Substitutions in an antibody Fv against acyl-CoA thioester hydrolase

The target is acyl-CoA thioester hydrolase, possibly a single domain of it: MAEKLTDYKFKTDIPIRFSDIDSLGHVNNAVYLTYFEIARTNYWKDAIGWNWNNAGIIIGRSEINYLKQITVQDKIACYVRTIRIGNSSFDVMHVLVKVTPQGEEIVTTGKTVCISYDYSANKSVSIPPDERRSMIAFDEPRLILNTN

The starting binder, with heavy (H:) and light (L:) chains each numbered sequentially: VH: DVQLQESGPSLVKPSQTLSLTCSVTGDSLTNGRISWIRKFPGNRLEYMGYVGESGFTQYNPSLKSRISITRDTSKNQYYLDLNSVTTEDTATYYCANFNLRYWGQGTLVTVSA VL: DIVLTQSPATLSVTPGNSVSLSCRASQSIDEALHWYQQKSHESPRLLIKYASERISGIPSRFRGRGRGTRFRLSINSVETEDFGMYFCQQAIGVITTFGGGTKLEIK

Predicted structure:
């Protein structure tokens, strides 16, 4: 399904490095996960303000749709939003765009299932109240409740 | 502890750009996202917007494209530019961290011919 | 736009008495309401977040309650240091708005 960029409030530029390029002149497929990680890190820092003393985050699953290839000459950016929040898990959607004088062209989309985590206890934990509230305020995600 | 301090001119003429600096010192846990808020005569508060560590910004729509909030992380300074000011922009300007727990002392800016 | 209406505009009280300040939202904001105190010549001070969560270091005589559109800040046994302006703030979105304030003054 095509993502609607107007639903996203957060965008960050993504640097392409020469080492990202494979022998065919295109960004290696695995490197896109790194681009999403850069974007999520900036998002948690600047949009959400995640306090890592409250909980960590681990990745449970990632899904990527490669729509168009990118090269070292391209200027790219990544849109990020939280689209669904459960008790300890939350889904983060990513839309990677190529920036041109004519506008933005979607080249890759991806969803990451994130899990609020206590590293010292080695277990998942409920999303801390402050971080939950921040994601709700910023992105208005779909909420998953036990009664629903 | 986090300390924030606003600085800049106290008098600005109409149609000019109001430019202020917020200097931040203290615990790094409170750095990163810095907000600007102003208080008008008559005690009305208005949230103006913020800037994050990556340069991400969110602005109050009421300020449209007149506002720019930027940062210089090497100096731990944050800047407010408000273009095309009028006497209605006369206010005390505050910088604060994002959750508005820590505020600067405020600086009064008067817009007058 | 979400409008916050604070009442009364001014509240005169003798130290030792208790007061309650009102904040009403033009639409439901669930519990996303914060309370600030601002004394003369000082910057605002966050007292209560999310309607009822007192900030560390704020005296227990400050209590917040409310949900939806109606919120109150109570101050039990007002002390002389409590006089000043009180503001509510809605935090349903990132770009927030404030109420017009209530001035708490000595009777």

Every structure and binding verdict here comes from computation rather than experiment.

Could L:p.Ala91Trp strengthen binding to the target?

Result: No, it is predicted to weaken binding. L:Ala91, in CDR-L3, only grazes target Ala137, and the much larger tryptophan does no more. The contacts do not explain the loss. The starting design remains the incumbent, the best so far.

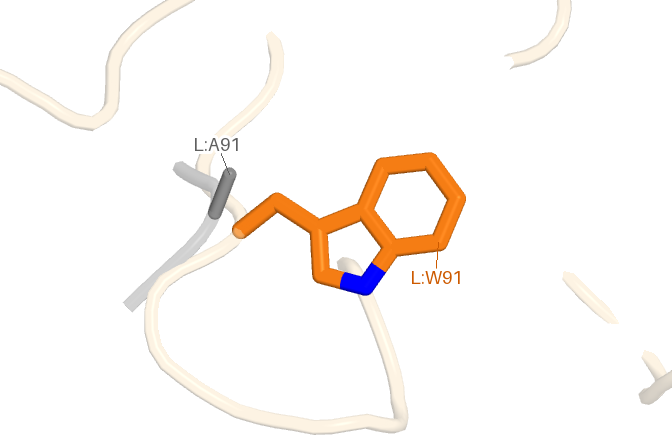
L:p.Ala91Trp has no target residue near enough to draw; close-ups show old side chains in gray, new ones in orange and target residues in blue. Throughout, dashed lines are the polar contacts of just the one model drawn; the text goes by what most predictions agree on, which may be fewer bonds.

Is H:p.Ser54Thr a gain, a loss or neutral for binding?

Result: A predicted gain. In CDR-H2, serine rests against target Asn42 and hydrogen-bonds to target Asp46 through backbone and side chain. Threonine keeps all this and also packs against Asp46, probably thanks to its extra methyl group. Although H:Glu53 loses its salt bridge to target Lys45, it also eases away from the like-charged Asp46. This mutant becomes the incumbent.

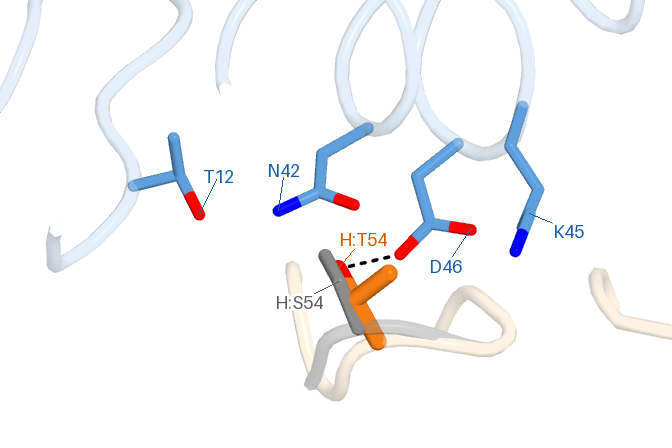
H:p.Ser54Thr with target Asn42, Lys45 and Asp46.

Does H:p.Asn99Tyr + L:p.Glu31Asp + L:p.Val94Thr leave binding better or worse than the incumbent's?

Result: Worse, by prediction. H:Tyr99 in CDR-H3 gains a hydrogen bond to the backbone of target Gly49, and L:Asp31 in CDR-L1 turns a glancing contact with target Arg133 into a salt bridge. In CDR-L3, however, valine's packing on target Phe138 gives way to a threonine that merely brushes target Lys9. That loss may outweigh the new bonds, but no substitution can be singled out.

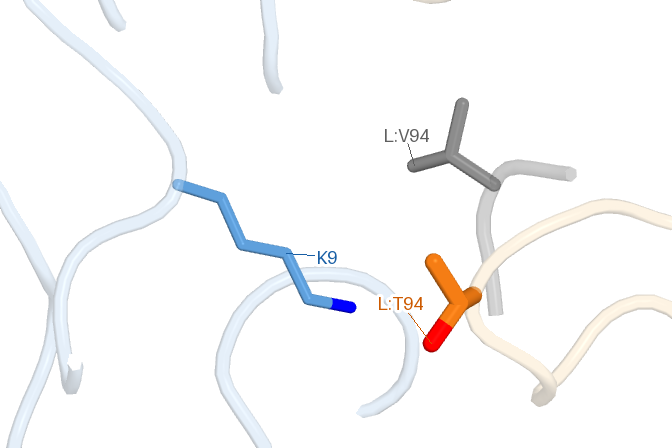
L:p.Val94Thr near target Lys9, with the old binder overlaid on the new pose.

Does the H:p.Phe56Leu mutant lose or gain affinity?

Result: It loses a great deal of predicted affinity. The CDR-H2 phenylalanine nestles against target Lys9, Phe10, Asp46 and Phe138. With leucine, the complex cannot be modelled reliably, suggesting that this patch needs a broad aromatic ring and not just a hydrophobic group.

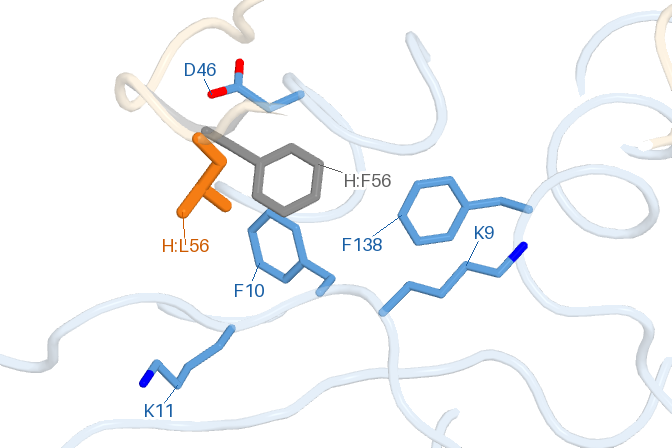
H:p.Phe56Leu overlaid on the incumbent's pose, with target Lys9, Phe10, Asp46 and Phe138.

What happens to binding in the H:p.Thr54His mutant?

Result: It is expected to fall sharply. Threonine fits closely against target Asn42 and Asp46, whereas histidine yields no trustworthy pose. Its ring is probably too bulky to replace a small hydroxyl-bearing side chain here.

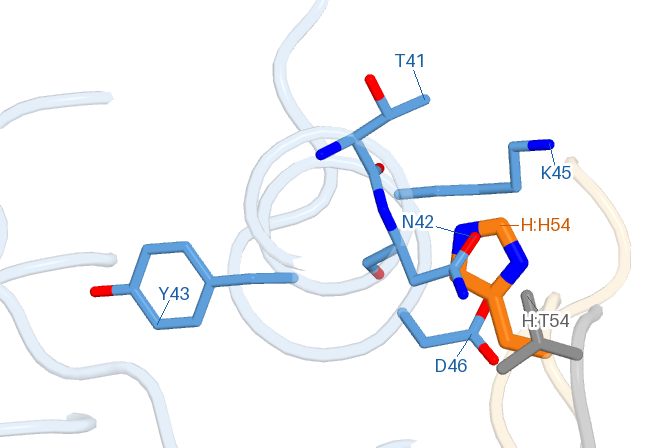
H:p.Thr54His overlaid on the incumbent's pose, with target Asn42, Lys45 and Asp46.

Could H:p.Tyr50Asn boost binding?

Result: No, predicted binding drops steeply. This CDR-H2 tyrosine hydrogen-bonds to the backbone of target Asp46. Asparagine, presumably too short to reach, makes no lasting contact. The returning salt bridge between H:Glu53 and target Lys45 does not compensate.

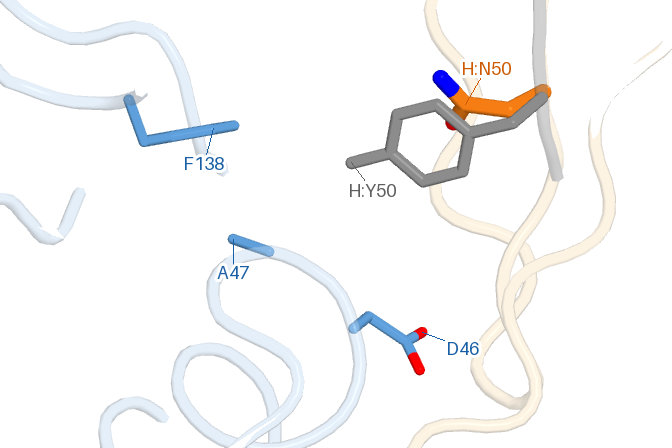
H:p.Tyr50Asn with target Asp46, Ala47 and Phe138.

How would you label H:p.Arg33Ser + H:p.Phe56Leu: gain, loss or neutral?

Result: A large predicted loss, with no dependable pose. H:Arg33 in CDR-H1 lies against target Asp46 and hydrogen-bonds to the backbone of target Ala47, a reach serine lacks. Yet H:p.Phe56Leu is very damaging alone, so the cost of losing the arginine remains unknown.

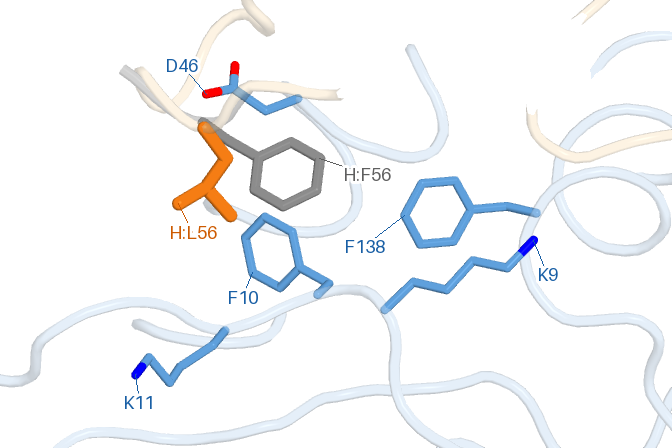
H:p.Phe56Leu overlaid on the incumbent's pose, with target Lys9, Phe10, Asp46 and Phe138.

Is binding better or worse with L:p.Gly93Lys + L:p.Val94Thr?

Result: Better, as modelled. In CDR-L3, a glycine that skims target Ala137 becomes a lysine that forms a salt bridge with target Glu140. L:Thr94 keeps valine's packing on target Phe138 and adds backbone and side-chain hydrogen bonds to the backbone of Ala137. Framework L:Lys49 loses its salt bridge to target Asp130.

The credit belongs to the pair, especially as the same threonine sits differently in the earlier triple mutant. Both substitutions join the incumbent.

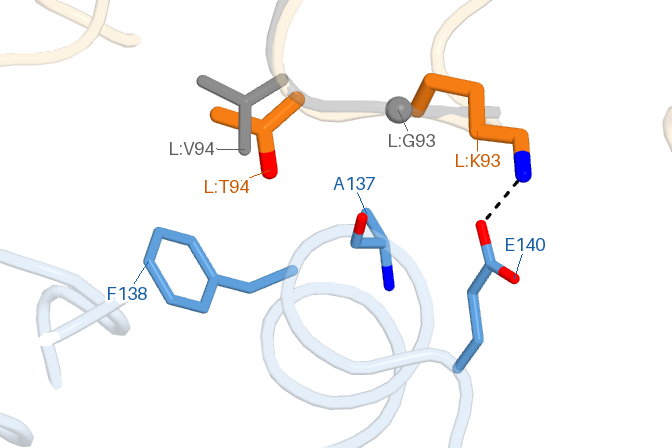
L:p.Gly93Lys + L:p.Val94Thr with target Ala137, Phe138 and Glu140.

Relative to the incumbent, does H:p.Thr54Ser + L:p.Asp30Tyr lose or gain affinity?

Result: It is predicted to lose heavily. Serine retains the hydrogen bonds to target Asp46 but gives up the packing against it and target Asn42. Neither residue at L:30, in CDR-L1, holds a steady contact. The looser fit may contribute, though the contacts hardly account for so large a drop.

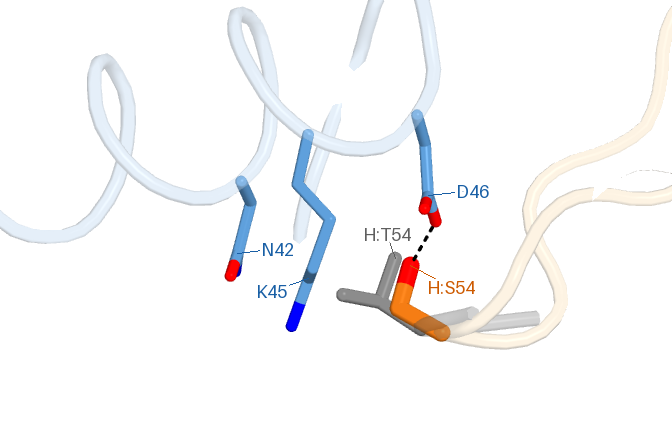
H:p.Thr54Ser with target Asn42, Lys45 and Asp46.

What happens to binding with L:p.Tyr50Leu + L:p.Glu53Asp?

Result: It goes down in the prediction. Both CDR-L2 positions face target Arg133. Leucine still packs there, though without an aromatic face for the positive charge, while the shorter aspartate loses glutamate's salt bridge. Either change could be responsible, and new packing between H:Asn31 and target Gly49 does not offset them.

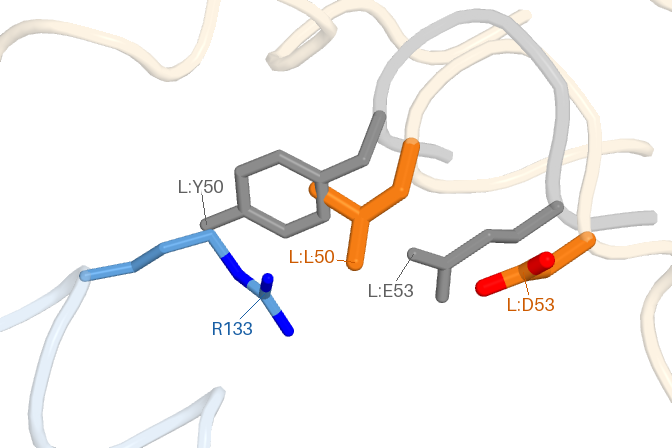
L:p.Tyr50Leu + L:p.Glu53Asp with target Arg133.

Could L:p.Glu31Asp alone strengthen binding?

Result: No, predicted binding stays about level. The glutamate has no stable target contact in the incumbent, and aspartate forms a salt bridge with target Arg133. An exposed ion pair may barely repay the cost of displacing water. The substitution is not kept.

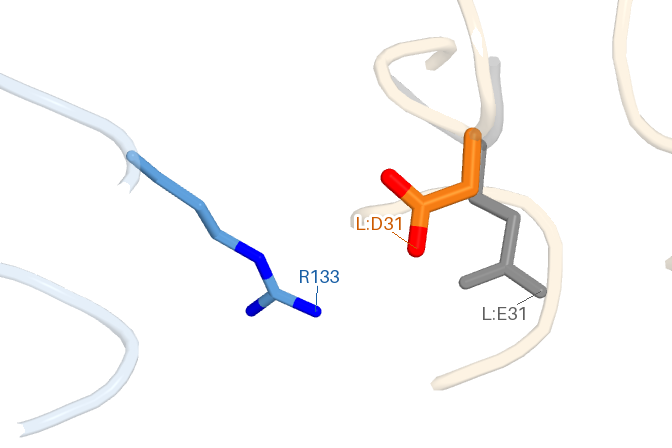
L:p.Glu31Asp with target Arg133.

Does H:p.Thr54Glu + H:p.Gln58Tyr + L:p.Lys93Ser count as a gain, a loss or neutral?

Result: A severe predicted loss, and no credible pose emerges. Glutamate would put a longer, negative side chain beside target Asp46. Tyrosine adds bulk in CDR-H2 where glutamine rests on target Phe138, and serine removes the charge that pairs with target Glu140. Each is a plausible cause.

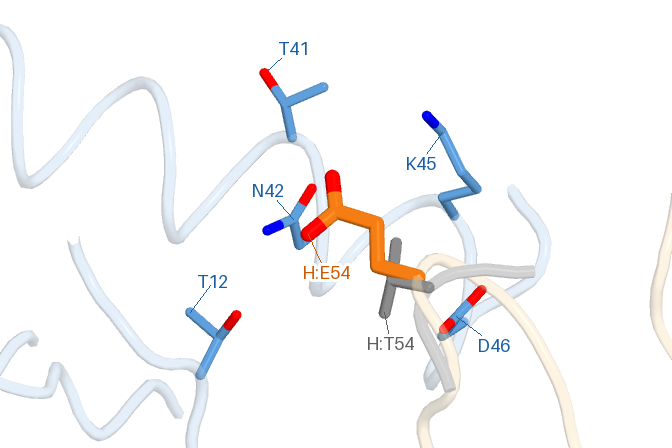
H:p.Thr54Glu overlaid on the incumbent's pose, with target Asn42, Lys45 and Asp46.

With H:p.Thr54Ser by itself, does the binder hold the target better or worse than the incumbent does?

Result: Worse, according to the prediction. Again the hydrogen bonds to target Asp46 survive while the packing against it and target Asn42 disappears, and a restored salt bridge from L:Lys49 to target Asp130 is not enough. This isolated reversal supports a role for threonine's methyl group.

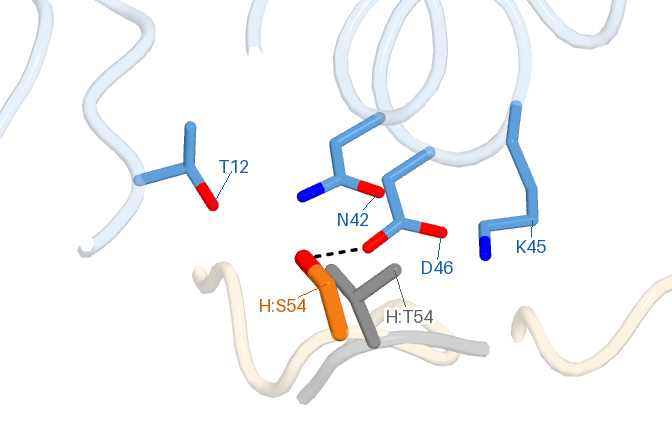
H:p.Thr54Ser with target Asn42, Lys45 and Asp46.

Is affinity lost or gained with H:p.Arg33Gln + L:p.Tyr50Phe + L:p.Glu53Ser?

Result: Much of the predicted affinity is lost, and the binder's placement is uncertain. Glutamine lacks arginine's length and charge beside target Asp46 and Ala47. Near target Arg133, phenylalanine drops tyrosine's hydroxyl and serine cannot form the salt bridge. Their separate effects are unknown.

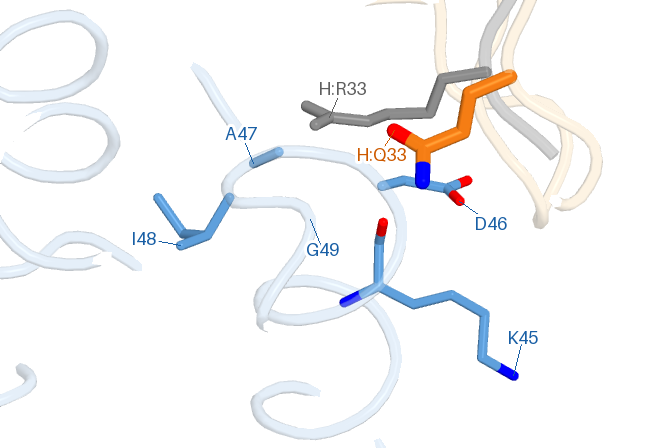
H:p.Arg33Gln overlaid on the incumbent's pose, with target Asp46, Ala47 and Gly49.

What happens to binding in the H:p.Asn31Gln + H:p.Gln58Leu + L:p.Glu53Gln mutant?

Result: It is predicted to rise. H:31, in CDR-H1, loses its faint touch on target Gly49. H:58 trades packing on target Phe138 for light contact with it and target Lys9. L:53 exchanges its salt bridge for a passing contact with target Arg133.

These thinner contacts do not explain the gain, but they show that this salt bridge is dispensable here. All three substitutions enter the incumbent.

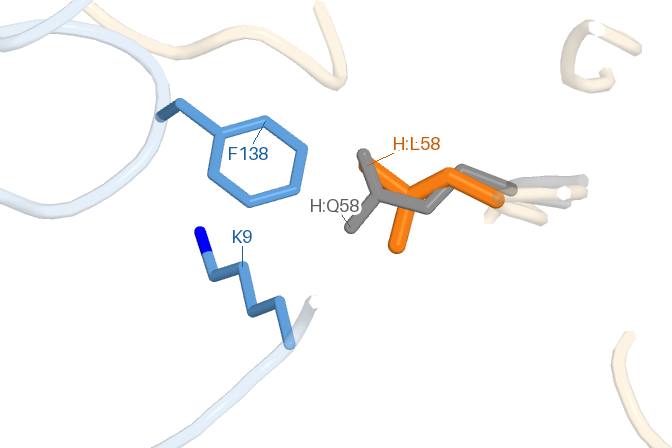
H:p.Gln58Leu with target Lys9 and Phe138.

Could H:p.Thr54Ser + L:p.Ile92Val + L:p.Thr94Val boost binding?

Result: No, it is predicted to weaken binding greatly. H:Ser54 keeps its hydrogen bonds and its contact with target Asn42 but stops packing on target Asp46. In CDR-L3, L:Val92 still skims target Ala137 but no longer Ile136. L:Val94 packs on target Ala137 and Phe138 without threonine's hydrogen bonds to their backbone, and L:Lys93 loses its packing on target Glu140. These losses probably add up.

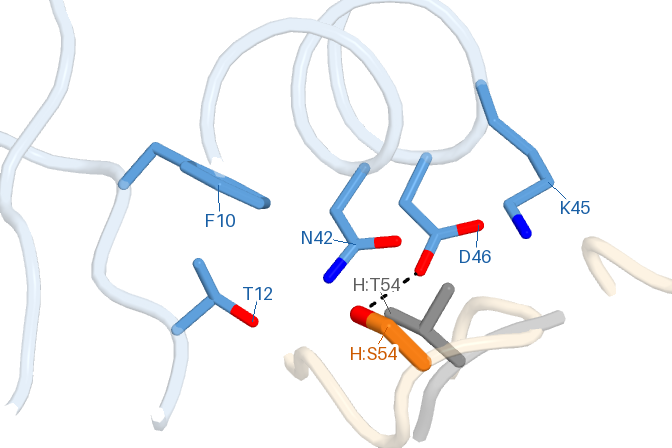
H:p.Thr54Ser with target Asn42, Lys45 and Asp46.

The best design overall carries H:p.Asn31Gln + H:p.Ser54Thr + H:p.Gln58Leu + L:p.Glu53Gln + L:p.Gly93Lys + L:p.Val94Thr. Its interface is confidently modelled, and it is predicted to bind far better than the starting binder.

Its sequence is: VH: DVQLQESGPSLVKPSQTLSLTCSVTGDSLTQGRISWIRKFPGNRLEYMGYVGETGFTLYNPSLKSRISITRDTSKNQYYLDLNSVTTEDTATYYCANFNLRYWGQGTLVTVSA VL: DIVLTQSPATLSVTPGNSVSLSCRASQSIDEALHWYQQKSHESPRLLIKYASQRISGIPSRFRGRGRGTRFRLSINSVETEDFGMYFCQQAIKTITTFGGGTKLEIK

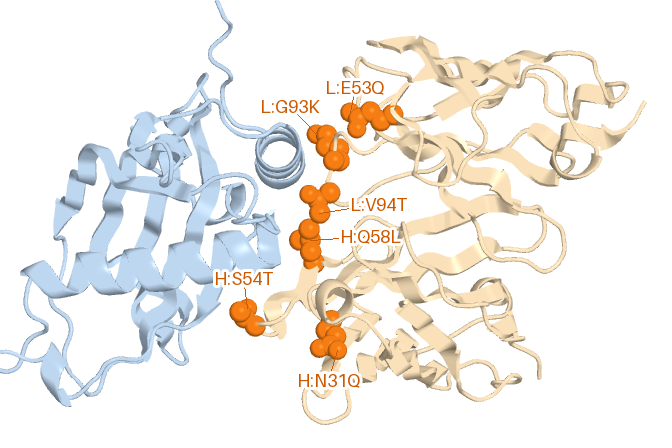
The final complex, with the target in pale blue, the binder in pale orange and side chains that differ from the start as orange spheres.

The predictions favor a close fit around the target helix bearing Asp46. That means a small hydroxyl-bearing side chain with a methyl group, threonine, at H:54, a long hydrogen-bond donor, tyrosine, at H:50, and an aromatic ring at H:56 against target Phe10 and Phe138. H:Arg33 and H:Glu53 also contact this helix, though neither is tested alone.

On the light chain, they favor positively charged L:Lys93 opposite target Glu140, together with L:Thr94, which both packs and bonds to the backbone of target Ala137 and Phe138. L:Tyr50 rests on target Arg133, where salt bridges appear optional.

The predictions argue against serine, histidine and probably an acid at H:54, against shrinking H:Tyr50 or H:Phe56, and against tryptophan at L:91. An added salt bridge or hydrogen bond does not by itself ensure better predicted binding, particularly when packing is lost elsewhere.